# Antibody variants against a YbaB/EbfC family protein

The target is a YbaB/EbfC family nucleoid-associated protein from Phycisphaerae.

Target sequence: MFDSLKAAGALAGLMKNKEGLKAAGERVRAKLADLRATGQSGGGAVRVTVDGQMKVLEVKLDPALGKHLFAEEGMAELAGNLIAEAVNDALRQSQMMAQRELAREAEAMGLPDMPGLDKLMGG

Starting antibody Fv, numbered sequentially along each chain: VH: QVQLVQSGAEVKKPGASVKVSCKASGYTFTSYPMHWVRQAPGQGLEWMGYIEPSDDYAKYNEKFKGKATMTSDTSASTAYMELSSLRSDDTAVYYCARGRGGDALFTYWGQGTTVTVSS VL: DIVMTQSPSTLSASVGDRVTITCKASQSIDKYLAWYQQKPGKAPKLLISDAKKLKSGVPSRFSGSGSGTEFTLTISSLQPDDFATYFCQQDYPTPITFGQGTKLEIK

Predicted complex (target, then binder):
């Protein structure tokens, strides 16, 4: 959803430059695949790496913690919760990174800063 | 047009707590993270973390986990930061800041809130 | 955490001088570097983003350079309004970190 005054100006700019906007969106998507964000939980016992498109690339467990996580039934649930926390942390970092790159591209095109531009550009 | 207006200066004793507010206007409050940055007297800037008002997710600098609690009130377009168990080395100016977009290129800053902790 | 180290800590200069402030990152930050100006009692003001991009309204005598681990802020002809403290900042990843600052004083 656009802010009222800036949305009107941004919409006019987008309509003038439809092919440029599509090309910009494709550049952002390609760049995001090359970016990496890391999330963690348990003081670093679980570390997760995602790309800028929110694809999980790697989950690392501290070897000492991994040794104990499957020894008891309650420890498996704890491990699952720690992994979920680390994944969610990584996804938040990826979202921030994606918005940074979208804002950079919009600035290069002379478009105003507006929320929701990522959805309009296919994001 | 984007404006961040912070609550006034606070003087506290060690062990107390303080809650600093940052009222946002000129943009859709829930569309951007709100960051907090502190500056001790004569010192540099330290990033404390951010809150996402849309779902109250907060990311803290590890240094401030347990010290700072970030919250928001979307109906008032206001972000809050509470500091607990105050010590004299918590004396600083505390700023709220918003990035260029959803990032950490701090284009908009509050005027700062001075918190003084003295024994 | 990425450590940002500025030099010098204090710089004395006269109006009209060309001044240079250096910022080093403990690991590569590509172009994810910003420069801020701060005057006493005021919030920081963003001058440069992405190492080199001058923000709207910032005088053209300010410029930034560098990539990777070493960055420079240059003021080509110092004006009275430029006496302030300058901070560099890496703006990704978290935790966000700042240099310790460079105080630019009138000689």
């Amino acid at each position: 959803m656009f802010d009222s005054l800036k949305a009107a100006g941004a919409l006019a700019g987008l309509m003038k430059n439809k092919e440029g906007l599509k090309a910009a969106g494709e550049r952002v998507r390609a760049k995001l695949a090359d970016l990496r964000a890391t999330g963690q939980s348990g003081g670093g016992a679980v570390r997760v790496t995602v790309d800028g498109q929110m694809k999980v690339l790697e989950v690392k467990l501290d070897p000492a913690l991994g040794k104990h996580l499957f020894a008891e039934e309650g420890m498996a649930e704890l491990a699952g919760n720690l992994i979920a926390e680390a994944v969610n942390d990584a996804l938040r970092q990826s979202q921030m990174m994606a918005q940074r790159e979208l804002a950079r591209e919009a600035e290069a095109m002379g478009l105003p800063d507006m929320p929701g531009l990522d959805k309009l550009m296919g994001g | 047009q984007v404006q961040l207006v912070q609550s006034g200066a606070e003087v506290k004793k060690p062990g107390a707590s303080v809650k600093v507010s940052c009222k946002a206007s000129g943009y859709t409050f829930t569309s951007y993270p709100m960051h907090w940055v502190r500056q001790a007297p004569g010192q540099g800037l330290e990033w404390m973390g951010y809150i996402e008002p849309s779902d109250d997710y907060a990311k803290y600098n590890e240094k401030f986990k347990g010290k700072a609690t970030m919250t928001s009130d979307t109906s008032a377009s206001t972000a809050y930061m509470e500091l607990s168990s105050l010590r004299s080395d918590d004396t600083a100016v505390y700023y709220c800041a918003r990035g260029r977009g959803g990032d950490a290129l701090f284009t908009y800053w509050g005027q700062g809130t001075t918190v003084t902790v003295s024994s | 955490d990425i450590v940002m180290t500025q030099s010098p800590s204090t710089l004395s200069a006269s109006v009209g001088d060309r001044v240079t402030i250096t910022c080093k990152a403990s690991q590569s930050i590509d172009k994810y570097l910003a420069w801020y100006q701060q005057k006493p009692g005021k919030a920081p003001k963003l001058l440069i983003s992405d190492a080199k991009k001058l923000k709207s309204g910032v005088p053209s005598r300010f410029s930034g350079s560098g990539s990777g681990t070493e960055f420079t802020l240059t003021i080509s002809s110092l004006q009275p309004d430029d006496f302030a403290t300058y901070f560099c900042q890496q703006d990704y990843p978290t935790p966000i970190t700042f240099g310790q600052g460079t105080k630019l004083e009138i000689k």

Every structure and outcome here comes from computational prediction and scoring, not from measurement.

## Heavy K59->N

With heavy K59->N in CDR-H2, predicted affinity decreases. The lysine forms a salt bridge with target D89, which a shorter, neutral asparagine cannot do. That may explain the loss, though the variant has no reliable pose. The starting design remains the template, the best design so far.

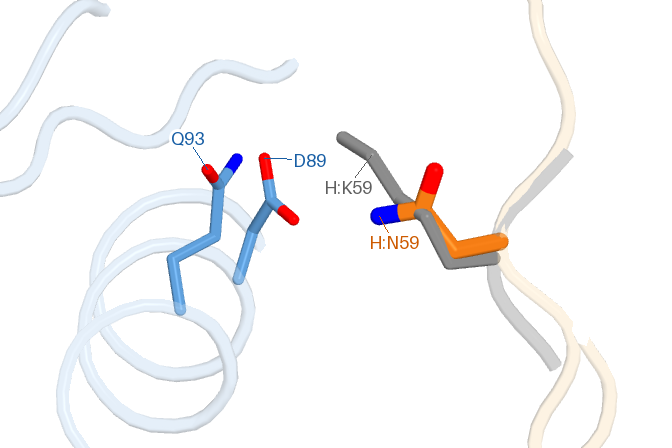
Heavy K59->N near target D89 and Q93, with the old side chain gray, the new one orange and target residues blue. Dashes in these pictures mark polar contacts in a single prediction; the text counts only contacts that most of the models share.

## Light T94->H

Light T94->H in CDR-L3 leaves predicted binding essentially unchanged. Threonine hydrogen-bonds to target Q93, whereas histidine rests against target Q93 and M96. Elsewhere, light D30 gains a salt bridge to target K31. The trade appears even, and the template keeps threonine.

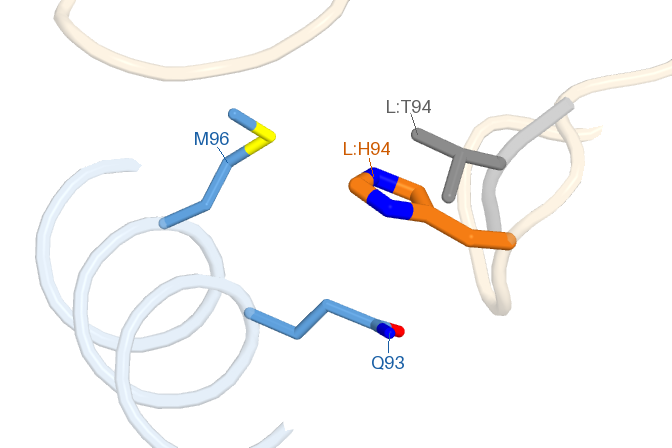
Light T94->H beside target Q93 and M96.

## Light D50->M

Light D50->M in CDR-L2 brings a large predicted loss. Aspartate lies against target R104 and forms a salt bridge with it. The variant cannot be placed with confidence, but methionine's lack of a negative charge is a likely cause. Aspartate stays.

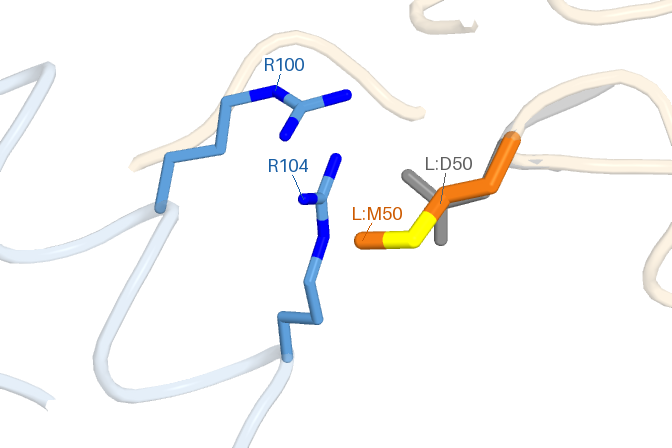
Light D50->M, laid onto the earlier design's pose, with target R100 and R104.

## Light Y32->F

The modelled interaction gets weaker with light Y32->F in CDR-L1. Tyrosine contacts target R100 and hydrogen-bonds to target E101. Phenylalanine keeps the ring without the hydroxyl, but its pose is too uncertain to pin the loss on that bond. The edit is dropped.

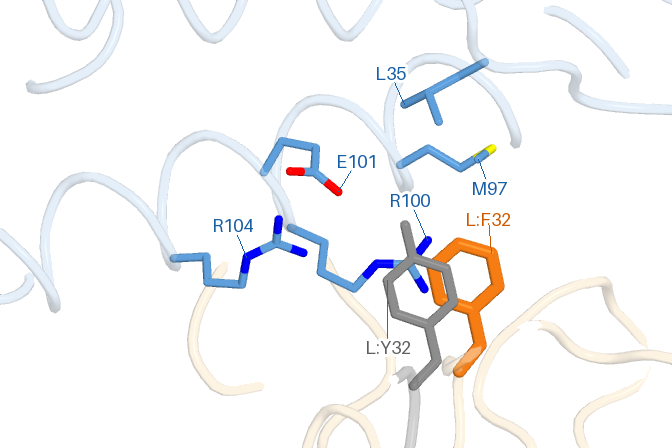
Light Y32->F among target L35, M97, R100, E101 and R104.

## Heavy T28->N

Heavy T28->N in CDR-H1 is about level with the template by the score. Neither side chain touches the target consistently, which probably explains why this polar swap matters so little. It is not carried forward.

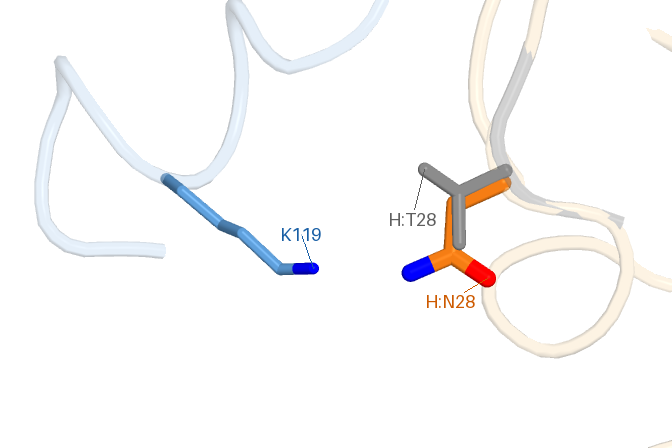
Heavy T28->N and target K119, with the old binder laid onto the new pose.

## Heavy D103->R

Heavy D103->R in CDR-H3 reduces predicted binding. Aspartate sits against target R100, so an arginine here may bring crowding and charge repulsion. There is no dependable pose to confirm this, and the template stands.

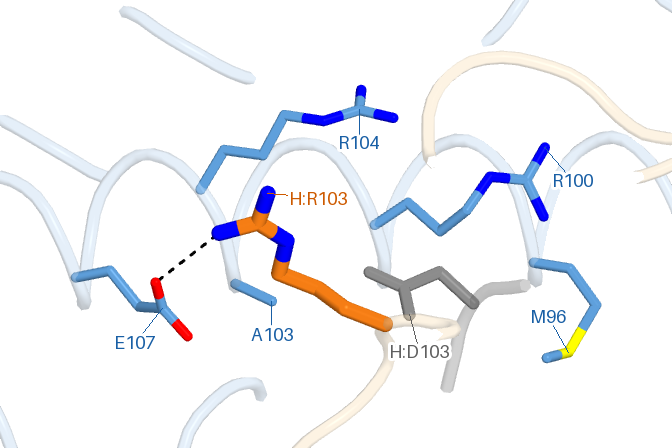
Heavy D103->R with target M96, R100, A103, R104 and E107.

## Light T94->L

Predicted affinity increases with light T94->L, and this variant becomes the template. Leucine replaces the hydrogen bond to target Q93 with packing against the same residue. Light D30 also pairs with target K31, but it does so in the histidine variant without a gain. The likelier advantage is the fit of leucine's nonpolar side chain.

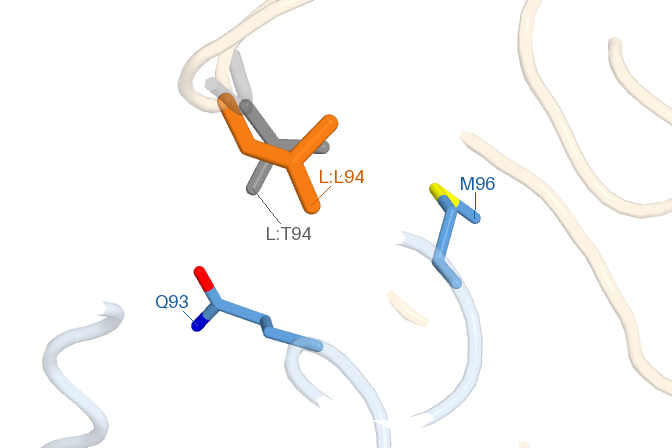
Light T94->L next to target Q93 and M96.

## Light Y32->K

Light Y32->K makes little difference to predicted affinity. Lysine loses the hydrogen bond to target E101 and only grazes target M97 and R100. The binder shifts, however, bringing heavy R100 to target L111 and D113, and heavy L105 to target R100. These contacts may compensate. Tyrosine is retained.

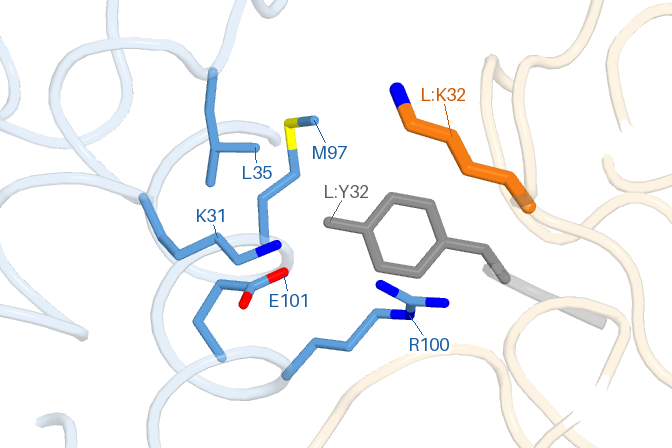
Light Y32->K among target K31, L35, M97, R100 and E101.

## Heavy R100->W

Heavy R100->W in CDR-H3 makes the modelled interaction stronger. Arginine touches target A103 and forms a salt bridge with target E107. Tryptophan gives up the charge but spreads across target A103, A106, E107, P112 and D113, while light K53 picks up a bridge to target E107. A broad ring seems to suit this patch of helix and loop, and the edit joins the template.

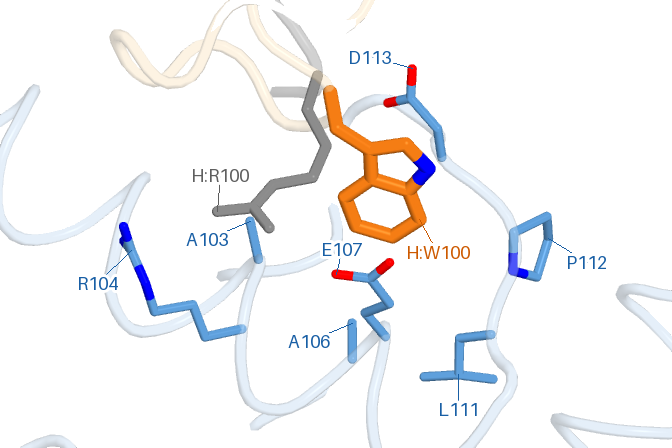
Heavy R100->W with target A103, R104, A106, E107, L111, P112 and D113.

## Light Y92->E

After light Y92->E in CDR-L3, predicted binding is about the same. Tyrosine lies against target L35, R36 and M97 and hydrogen-bonds to the target R36 backbone. Glutamate keeps the contact with target M97 and pairs with target R100, but approaches the like charge of target E101. The effects plausibly cancel, and the edit is set aside.

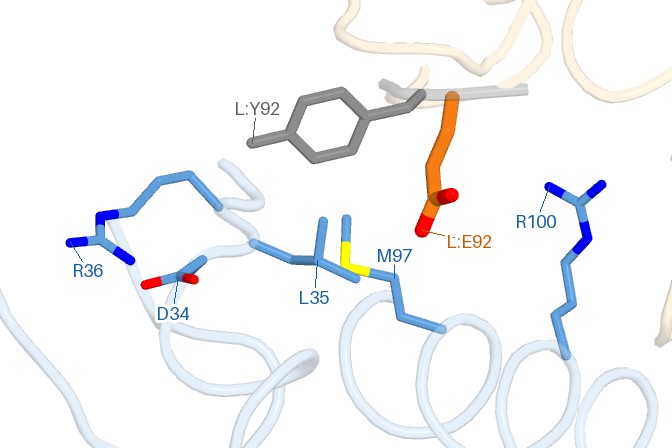
Light Y92->E near target D34, L35, R36, M97 and R100.

## Light D50->G

Light D50->G is inferior by the score. Glycine has no side chain to replace the packing and salt bridge with target R104, and the bridges from light K53 to target E107 and light D91 to target R100 also disappear. As with methionine, the result suggests that this position needs its acid, which the template keeps.

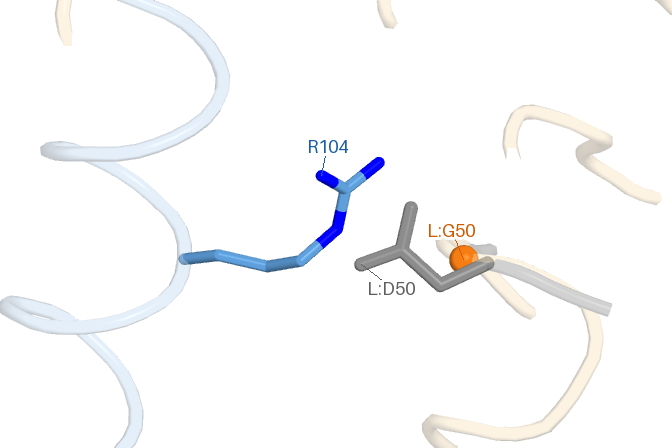
Light D50->G beside target R104.

## Heavy D103->S

Predicted affinity holds roughly steady with heavy D103->S. In the current template, aspartate touches target R100 and forms a salt bridge with target R104; serine keeps only the former contact. The negative charge thus seems dispensable here, although a long, positive arginine is disfavored. Aspartate remains.

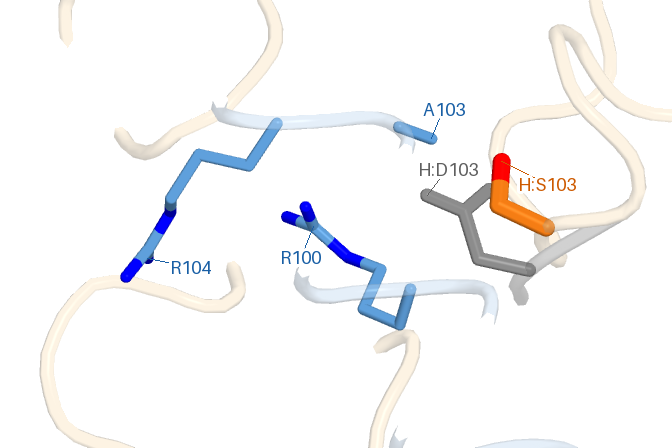
Heavy D103->S with target R100, A103 and R104.

## Heavy W100->H

With heavy W100->H, predicted affinity decreases sharply. Histidine still reaches target D113 but loses target A103, A106, E107 and P112, and heavy Y32 loses its hydrogen bond to target D113. The smaller, more polar ring apparently cannot cover the patch, so tryptophan stays.

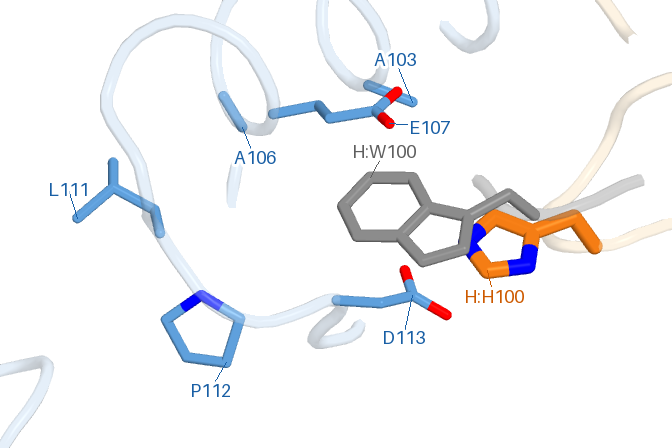
Heavy W100->H among target A103, A106, E107, L111, P112 and D113.

## Light Y32->W

Light Y32->W gives a predicted loss. Tyrosine now touches target K31, L35, R100 and E101, hydrogen-bonding to the last. Tryptophan retains only the packing against target R100 and E101, and light Y92 also loses touch with target L35. The bulkier ring may fit this site poorly, and it is not adopted.

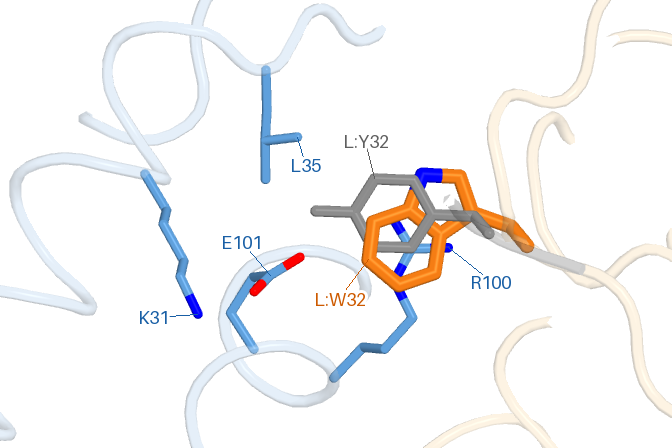
Light Y32->W near target K31, L35, R100 and E101.

## Light D91->Y

The modelled interaction gets much weaker with light D91->Y in CDR-L3. Aspartate forms salt bridges with target R100 and R104, and its backbone hydrogen-bonds to target R100. Tyrosine finds no lasting contact, and the pose shifts. Lost charge and added bulk may both contribute. The template is unchanged.

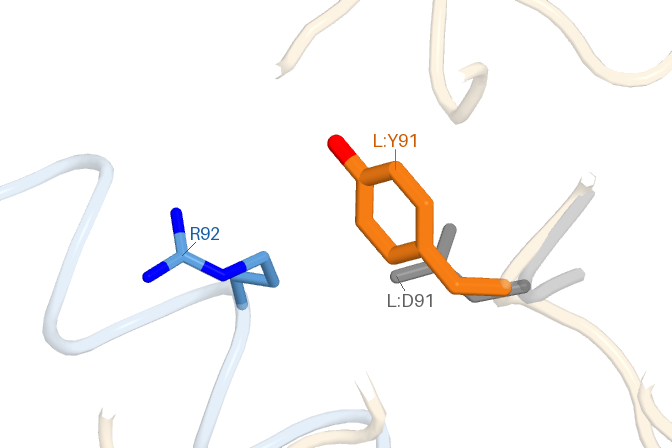
Light D91->Y and target R92, with the old binder laid onto the new pose.

## Light K55->Y

Light K55->Y in CDR-L2 greatly reduces predicted binding. Lysine pairs with target E107, whereas tyrosine has no consistent partner, and light Y32 loses some packing too. A positive charge seems important opposite this glutamate, and lysine is kept.

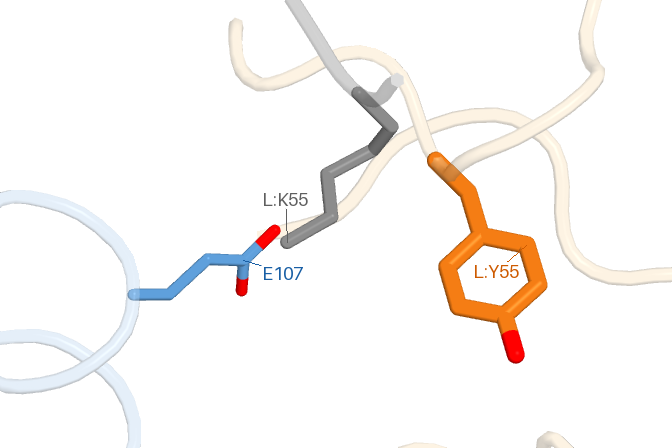
Light K55->Y beside target E107.

## Heavy A104->T

Heavy A104->T in CDR-H3 produces a large predicted gain and enters the template. Alanine makes no stable contact, while threonine reaches target M96. Nearby, heavy W100 adds target L111, and the heavy G101 backbone hydrogen-bonds to target Q99. The slightly larger, branched side chain may seat the loop better, outweighing the lost salt bridges from light K53 to target E107 and light D91 to target R100.

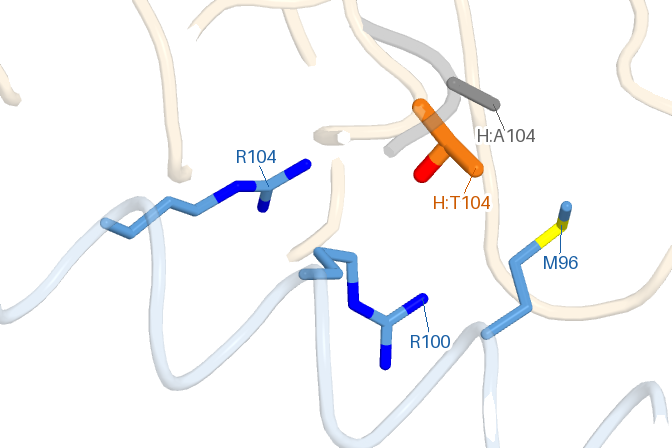
Heavy A104->T with target M96, R100 and R104.

## Light T94->L / heavy R100->W / heavy A104->T

The best design overall carries these three edits. It is far superior to the start by the score, and its interface is predicted with confidence.

Final design: VH: QVQLVQSGAEVKKPGASVKVSCKASGYTFTSYPMHWVRQAPGQGLEWMGYIEPSDDYAKYNEKFKGKATMTSDTSASTAYMELSSLRSDDTAVYYCARGWGGDTLFTYWGQGTTVTVSS VL: DIVMTQSPSTLSASVGDRVTITCKASQSIDKYLAWYQQKPGKAPKLLISDAKKLKSGVPSRFSGSGSGTEFTLTISSLQPDDFATYFCQQDYPLPITFGQGTKLEIK

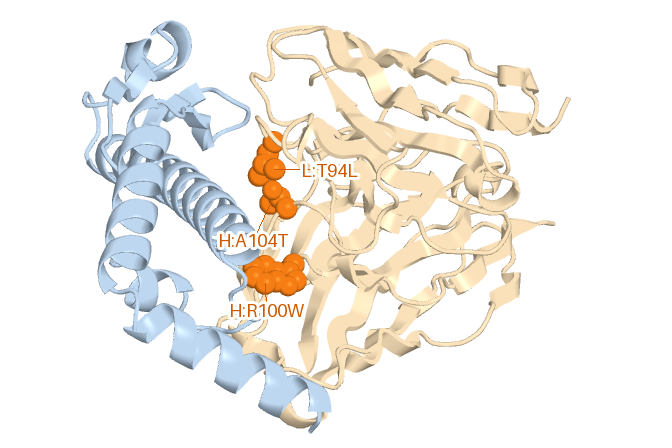
The final complex, with the target pale blue, the binder pale orange and side chains that differ from the start as orange spheres.

## What this target wants from a binder

The predictions favor complementary charges opposite the target's helical residues: light D50 and D91 facing target R104, light K55 facing target E107, and heavy K59 facing target D89. Every uncharged replacement tried at these positions reduces predicted binding. Heavy D55 also pairs with target R92, and heavy R98 with target D113, though no variant tests them.

Around those charges, the predicted gains appear to come from packing. The favored side chains are a large aromatic at heavy 100, a small branched threonine at heavy 104 against target M96, and a nonpolar leucine at light 94 against target Q93. Tyrosine is a sound choice at light 32, where lysine only matches it, in a shifted pose.

Heavy N28, heavy S103 and light E92 are tolerated without benefit. The predictions argue against neutralizing the four tested charge anchors, shrinking heavy W100 to histidine, placing arginine at heavy 103, or swapping light Y32 for phenylalanine or tryptophan.